A helical surface rich in charged and amide side chains is hard to grip: its polar groups are already well served by water, and nonpolar carbon is scarce. The small, acid-soluble spore protein Tlp from Bacillales poses this problem to an 86-residue minibinder. Nothing here is measured in a laboratory; all structures and outcomes are computed.

The target sequence: MPNPDNRSDNAEKLQEMVQNTVDNFNEAKERAELSNEKDRAAIEAKNQRRLESIDSLKSEIKDES

The starting binder: SSEFLLKVEEIPEESDGRRRKFRVYASENSEEPVAYIEIFKKKSGNYLAVGEEVEGDVGPVAFPIIDKDIDKLIEKTLEKLKELLQ

In silico complex, binder last:
Amino acid sequence: MPNPDNRSDNAEKLQEMVQNTVDNFNEAKERAELSNEKDRAAIEAKNQRRLESIDSLKSEIKDES
Amino acid sequence: SSEFLLKVEEIPEESDGRRRKFRVYASENSEEPVAYIEIFKKKSGNYLAVGEEVEGDVGPVAFPIIDKDIDKLIEKTLEKLKELLQ
């Protein structure tokens, strides 16, 4: 059934973004272990951003739930 | 302003009264977006923008920004995208 509450739908959309970010984090972690030092540092910096994003998005999901 | 001018284009078929979604291009000649912005209205009445760069290895990283003023929100989100894309 469609959910008529826009704010409930927002939380669902944000949860999808979190799941995608977690998946990307794990894939990037594997890629970093196969990379040279320069590329590894760049991938790990982006993965640190992913951790911060996950935390921020989870907080917003809670606010919208 | 910065050295880059990002072109922003709303996606009408993905926008409605609940959310607004935008493509972001690196230049007027670009055929593919380098980022997306999706704007949500929070229960508090503030706006939440989630920017998401497409470029790079292993897919995008979403980042949220909040502001009362939607115009300032868009400006802040674009400035962050400029930093990430340089």

Initially, binder strands cover target Leu14, Met17 and Leu57, while a long loop reaches target Lys46, Arg49 and Arg50. Each mutant is made from the parent sequence, the best design so far, and replaces it only by improving on it.

With G17Q and L84F on the binder, predicted binding is flat. Loop position 17 makes no lasting contact before or after, and the phenylalanine in the binder's helix rests against target Arg49 as leucine does.

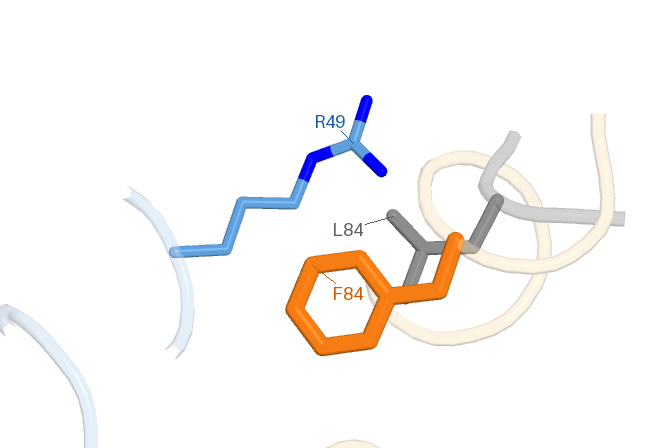
L84F beside target Arg49, with the old side chain gray, the new one orange and target residues blue. Dashes in these pictures mark polar contacts in a single prediction; some don't hold up in repeat predictions, and the text doesn't count them.

Computationally, the binder carrying F63P binds more favorably than the parent sequence. The loop phenylalanine only grazes target Ser53, whereas proline sits against target Glu52, and binder Pro60 gains contact with target Leu57. Proline's restricted backbone may help shape the loop. The substitution is kept.

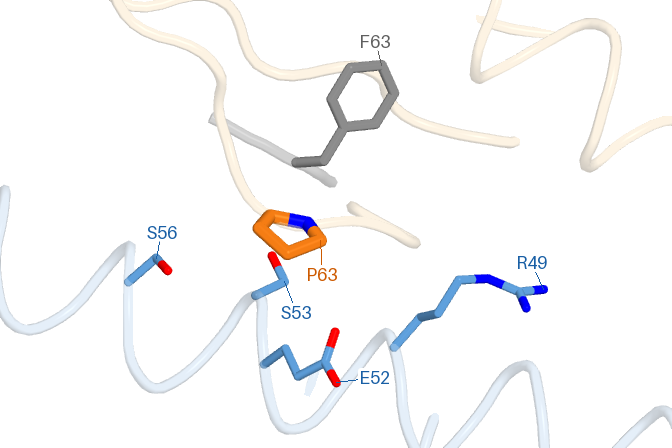
F63P with target Arg49, Glu52, Ser53 and Ser56.

If the binder acquires V50I and E52K, the complex is expected to be less stable. Both strand positions lie against target Met17. Isoleucine preserves that contact while lysine nearly loses it, which casts suspicion on position 52 without isolating it.

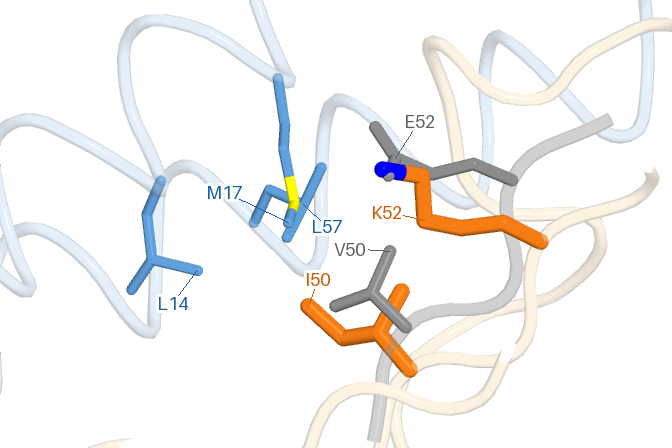
V50I and E52K with target Leu14, Met17 and Leu57.

Per the model, E52A probably impairs recognition of the target. Alanine cannot maintain glutamate's contact with target Met17, suggesting that even a charged side chain can contribute useful packing through its methylene groups.

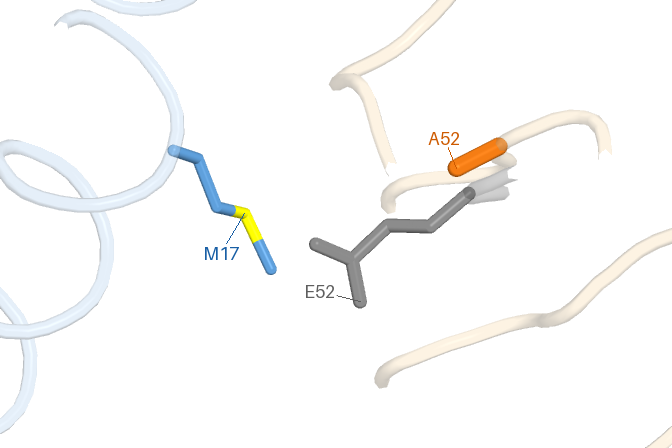
E52A beside target Met17.

The E53Y mutant looks, in prediction, like a far worse binder than the parent sequence. The loop glutamate forms a salt bridge with target Lys46, which neutral tyrosine cannot reproduce. No reliable arrangement of the mutant complex emerges, so the cause remains uncertain.

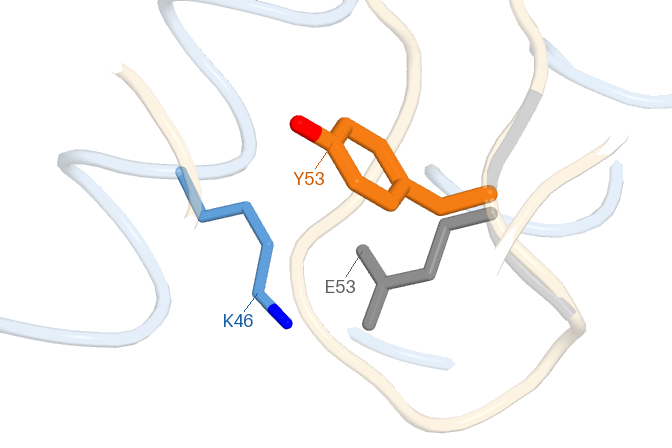
E53Y beside target Lys46.

It would seem that F40L with D57N leaves predicted affinity higher. On its strand, Leu40 retains contact with target Asn10, Lys13 and Leu14 but gives up Met17. In the loop, Asp57 lies near the like charge of target Glu27, whereas neutral Asn57 hydrogen-bonds to both Glu27 and Asn24 of the target. Trading repulsion for hydrogen bonds is a plausible benefit, although the two substitutions are not separated. Both are carried forward.

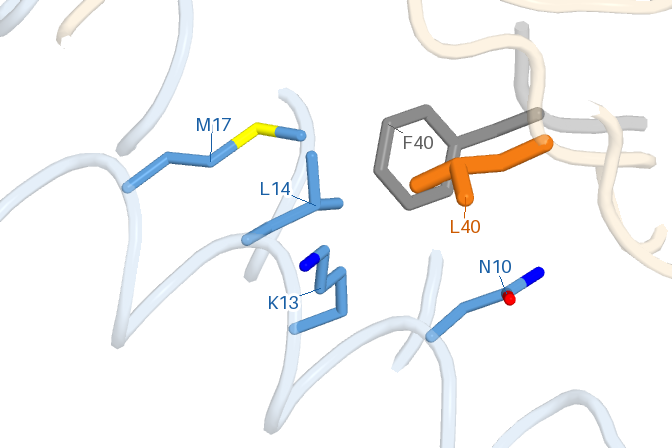
F40L with target Asn10, Lys13, Leu14 and Met17.

With R19K and I66L on the binder, predicted binding is sharply down. In the parent's strands, Arg19 engages target Asp9 through a salt bridge and a hydrogen bond to its backbone, and leans on target Lys13; Ile66 hardly reaches target Glu60. Lysine keeps the charge but lacks arginine's branched array of donors. That may matter, but the mutant cannot be placed confidently, and either substitution could be responsible.

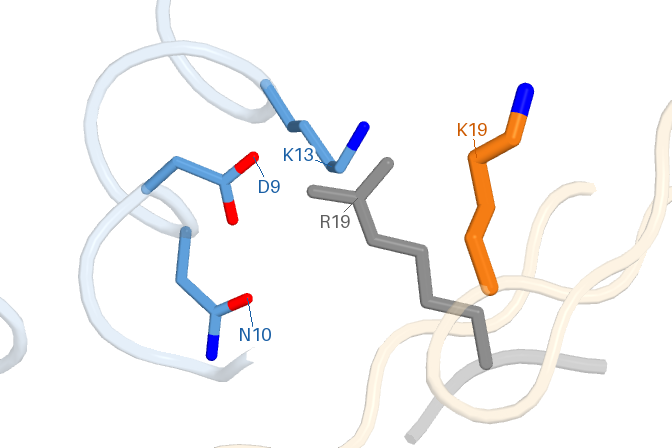
R19K with target Asp9, Asn10 and Lys13.

Computationally, the binder carrying G17Y binds comparably to the parent sequence. Where the loop glycine has no steady partner, tyrosine merely brushes target Pro4 and Asp5, apparently too lightly to matter.

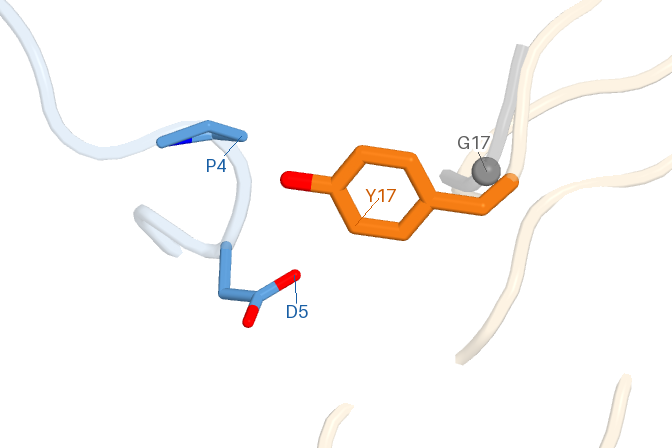
G17Y with target Pro4 and Asp5.

Should the binder acquire K43L and V50T, the complex is predicted to be much less stable. Loop residue Leu43 still lies against target Arg7 and Glu64, but loses lysine's hydrogen bonds to the backbone of target Glu64 and Ser65. Thr50 replaces a methyl with a hydroxyl and scarcely meets target Met17. The binder also shifts, breaking its Asn57 bonds to target Asn24. Either substitution might start this disruption.

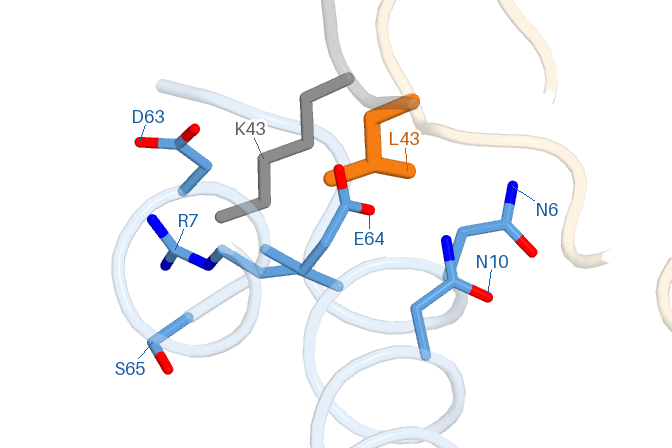
K43L with target Arg7, Glu64, Ser65 and nearby residues.

According to the model, K42F with E52K probably impairs recognition severely. Phenylalanine cannot supply the salt bridge from strand residue Lys42 to target Glu60, and lysine returns to position 52, where glutamate now only skims target Met17. With no dependable structure for the mutant, the effects cannot be apportioned.

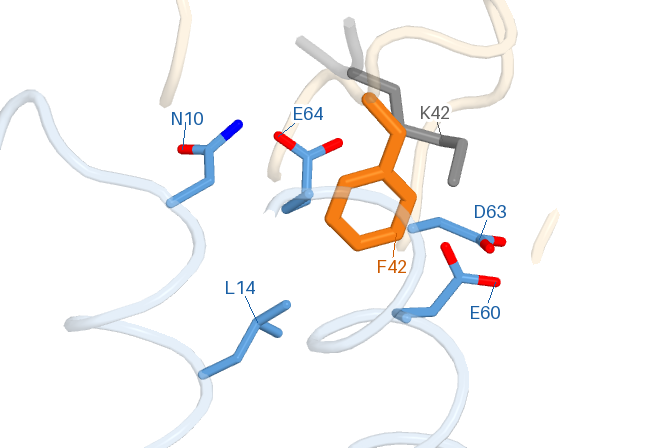
K42F with target Asn10, Leu14, Glu60, Asp63 and Glu64.

The mutant combining E38S and K42A looks like a worse binder in the prediction. Shortening these strand residues removes salt bridges from Glu38 to target Lys13 and from Lys42 to target Glu60, along with most of their respective packing against target Met17 and Glu64. Lost charge pairing and lost reach may both contribute.

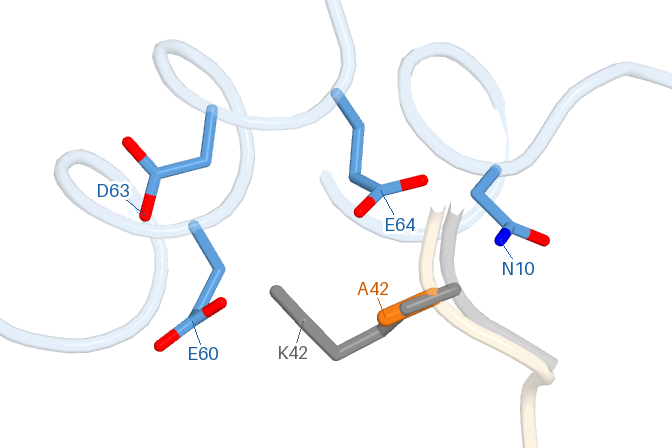
K42A with target Asn10, Glu60, Asp63 and Glu64.

I66R would seem to leave computed affinity where it was. Arginine turns a marginal contact from this strand into salt bridges with target Glu60 and Asp63. The contacts alone do not explain the lack of gain; perhaps the cost of stripping water from the charges cancels their attraction. Ile66 stays.

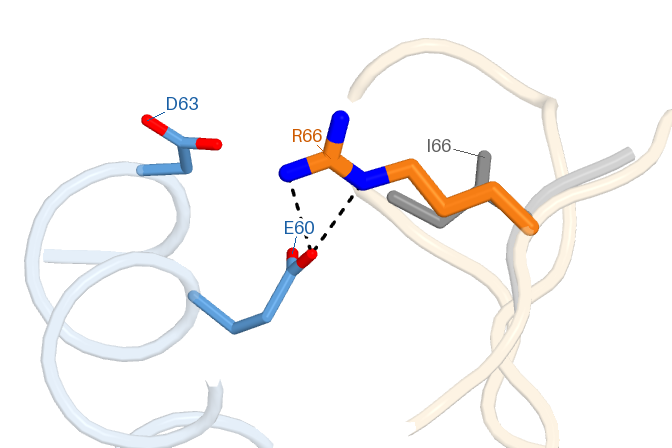
I66R with target Glu60 and Asp63.

With E52L and L84W on the binder, predicted binding is up. Leu52 settles against target Met17, a natural match of nonpolar side chains. Where Leu84 meets only target Arg49, Trp84 spans target Lys46, Arg49 and Arg50 and adds a backbone hydrogen bond with Lys46. A broad indole suits these long, cationic side chains. Binder Glu53 and Glu55 lose their salt bridges to target Lys46, so those pairings appear dispensable here, and Glu53 now hydrogen-bonds to target Asn24. Both substitutions are kept, with their individual shares unknown.

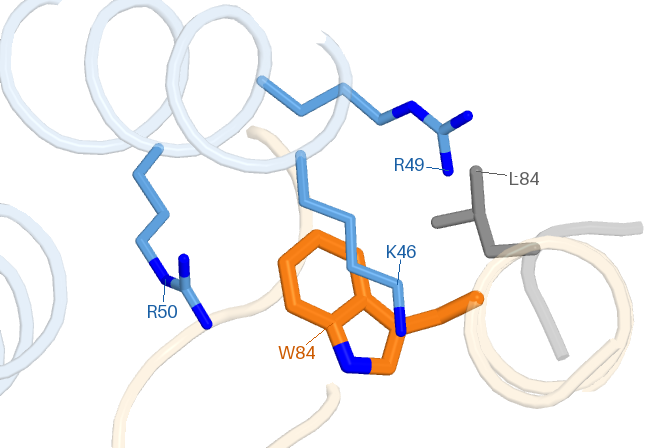
L84W with target Lys46, Arg49 and Arg50.

Computationally, the binder carrying P64L binds far less favorably than the parent sequence. Leucine retains proline's contact with target Leu57 and adds Ser56, but neighboring binder Pro63 parts from target Glu52. These modest changes hardly account for so large a loss; the loop may depend on proline's constraint.

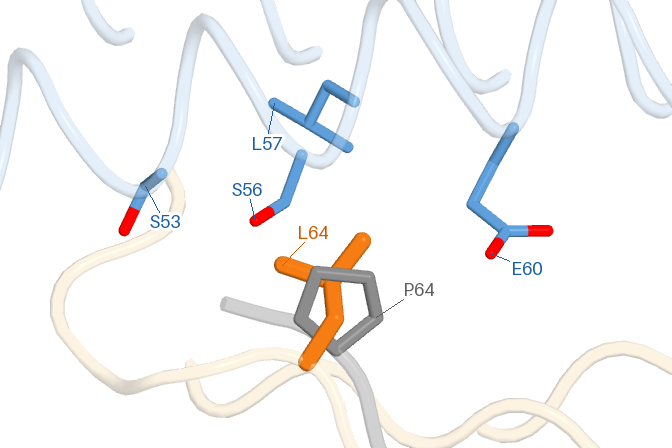
P64L with target Ser53, Ser56, Leu57 and Glu60.

Assuming the binder acquires P60A, the modelled complex becomes more stable. This loop position gives up packing against target Met17 and Leu57 and gains a backbone hydrogen bond to target Thr21. Unlike proline, alanine has a backbone NH to donate, and it may also let the loop seat better: binder Asn57 regains a hydrogen bond to target Glu27, and binder Pro64 meets target Ser56. Ala60 enters the parent sequence.

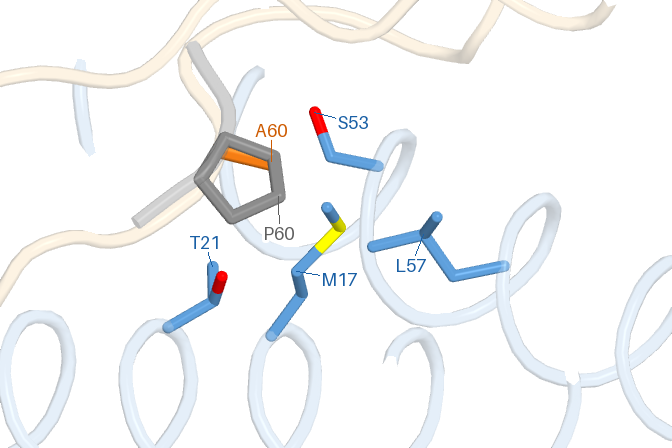
P60A with target Met17, Thr21, Ser53 and Leu57.

Per the model, N57Y probably weakens recognition greatly. The loop asparagine rests on target Asn20 and hydrogen-bonds to target Asn24 and Glu27, while tyrosine only lies against Asn24. Aromatic bulk appears a poor substitute for a compact amide among these polar groups.

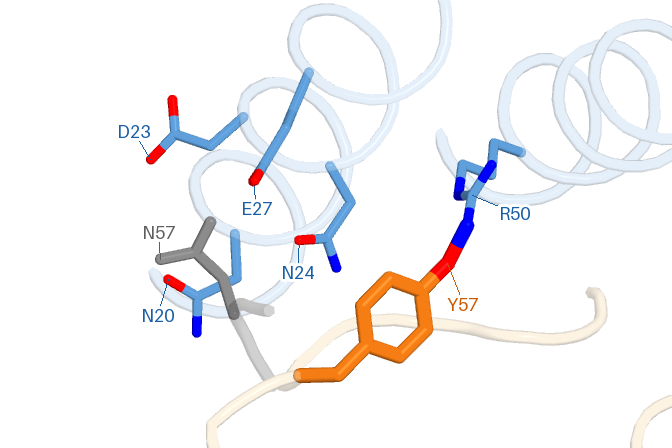
N57Y with target Asn20, Asp23, Asn24, Glu27 and Arg50.

The mutant bearing R19W and L48K looks like a much poorer binder in the model. In the parent's strands, Arg19 contacts target Asp9 and Lys13, and Leu48 contacts target Glu60. The mutant docks differently, with Trp19 against target Glu27, Ala28 and Arg31, and Lys48 hydrogen-bonded to target Asn20 and Asn24. One or both substitutions presumably disfavor the original arrangement.

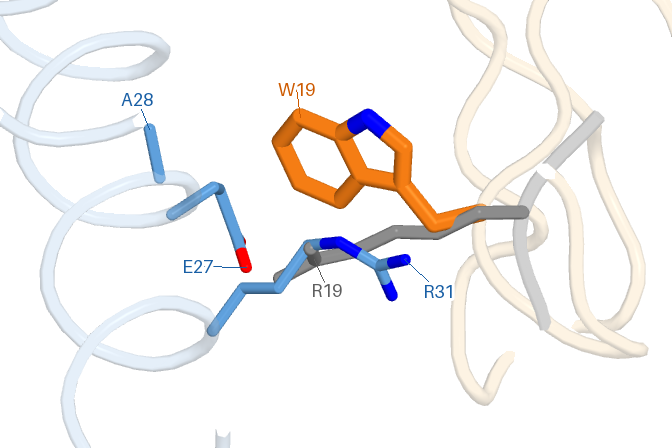
R19W with target Glu27, Ala28 and Arg31, the old binder overlaid on the new pose.

The best design carries F40L, E52L, D57N, P60A, F63P and L84W. Its interface is modelled with confidence, and it is predicted to bind far better than the starting binder.

Its sequence: SSEFLLKVEEIPEESDGRRRKFRVYASENSEEPVAYIEILKKKSGNYLAVGLEVEGNVGAVAPPIIDKDIDKLIEKTLEKLKEWLQ

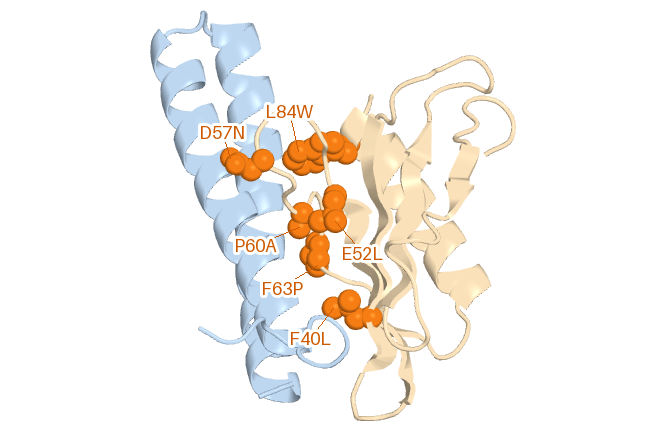
The whole final complex, with the target pale blue, the binder pale orange and side chains that differ from the start as orange spheres.

For this target, the predictions favor aliphatic side chains at binder positions 40, 50 and 52, covering target Leu14 and Met17. Around them they favor keeping long charged residues: Arg19 toward target Asp9, Glu38 toward target Lys13, and Lys42 and Lys43 toward the target's acidic C-terminal end. Trp84 suits the basic patch of target Lys46, Arg49 and Arg50. Most of these preferences rest on paired substitutions.

The evidence is more direct in the binder's long loop, where the predictions favor Glu53, finally paired with target Arg50, a neutral amide at 57 for target Asn24 and Glu27, alanine at 60 with its backbone available to target Thr21, and prolines at 63 and 64. They disfavor tyrosine at binder positions 53 and 57, leucine at 64, and trimming the strand side chains that reach the target. Extra bulk at binder position 17 and extra salt bridges from position 66 bring no predicted gain.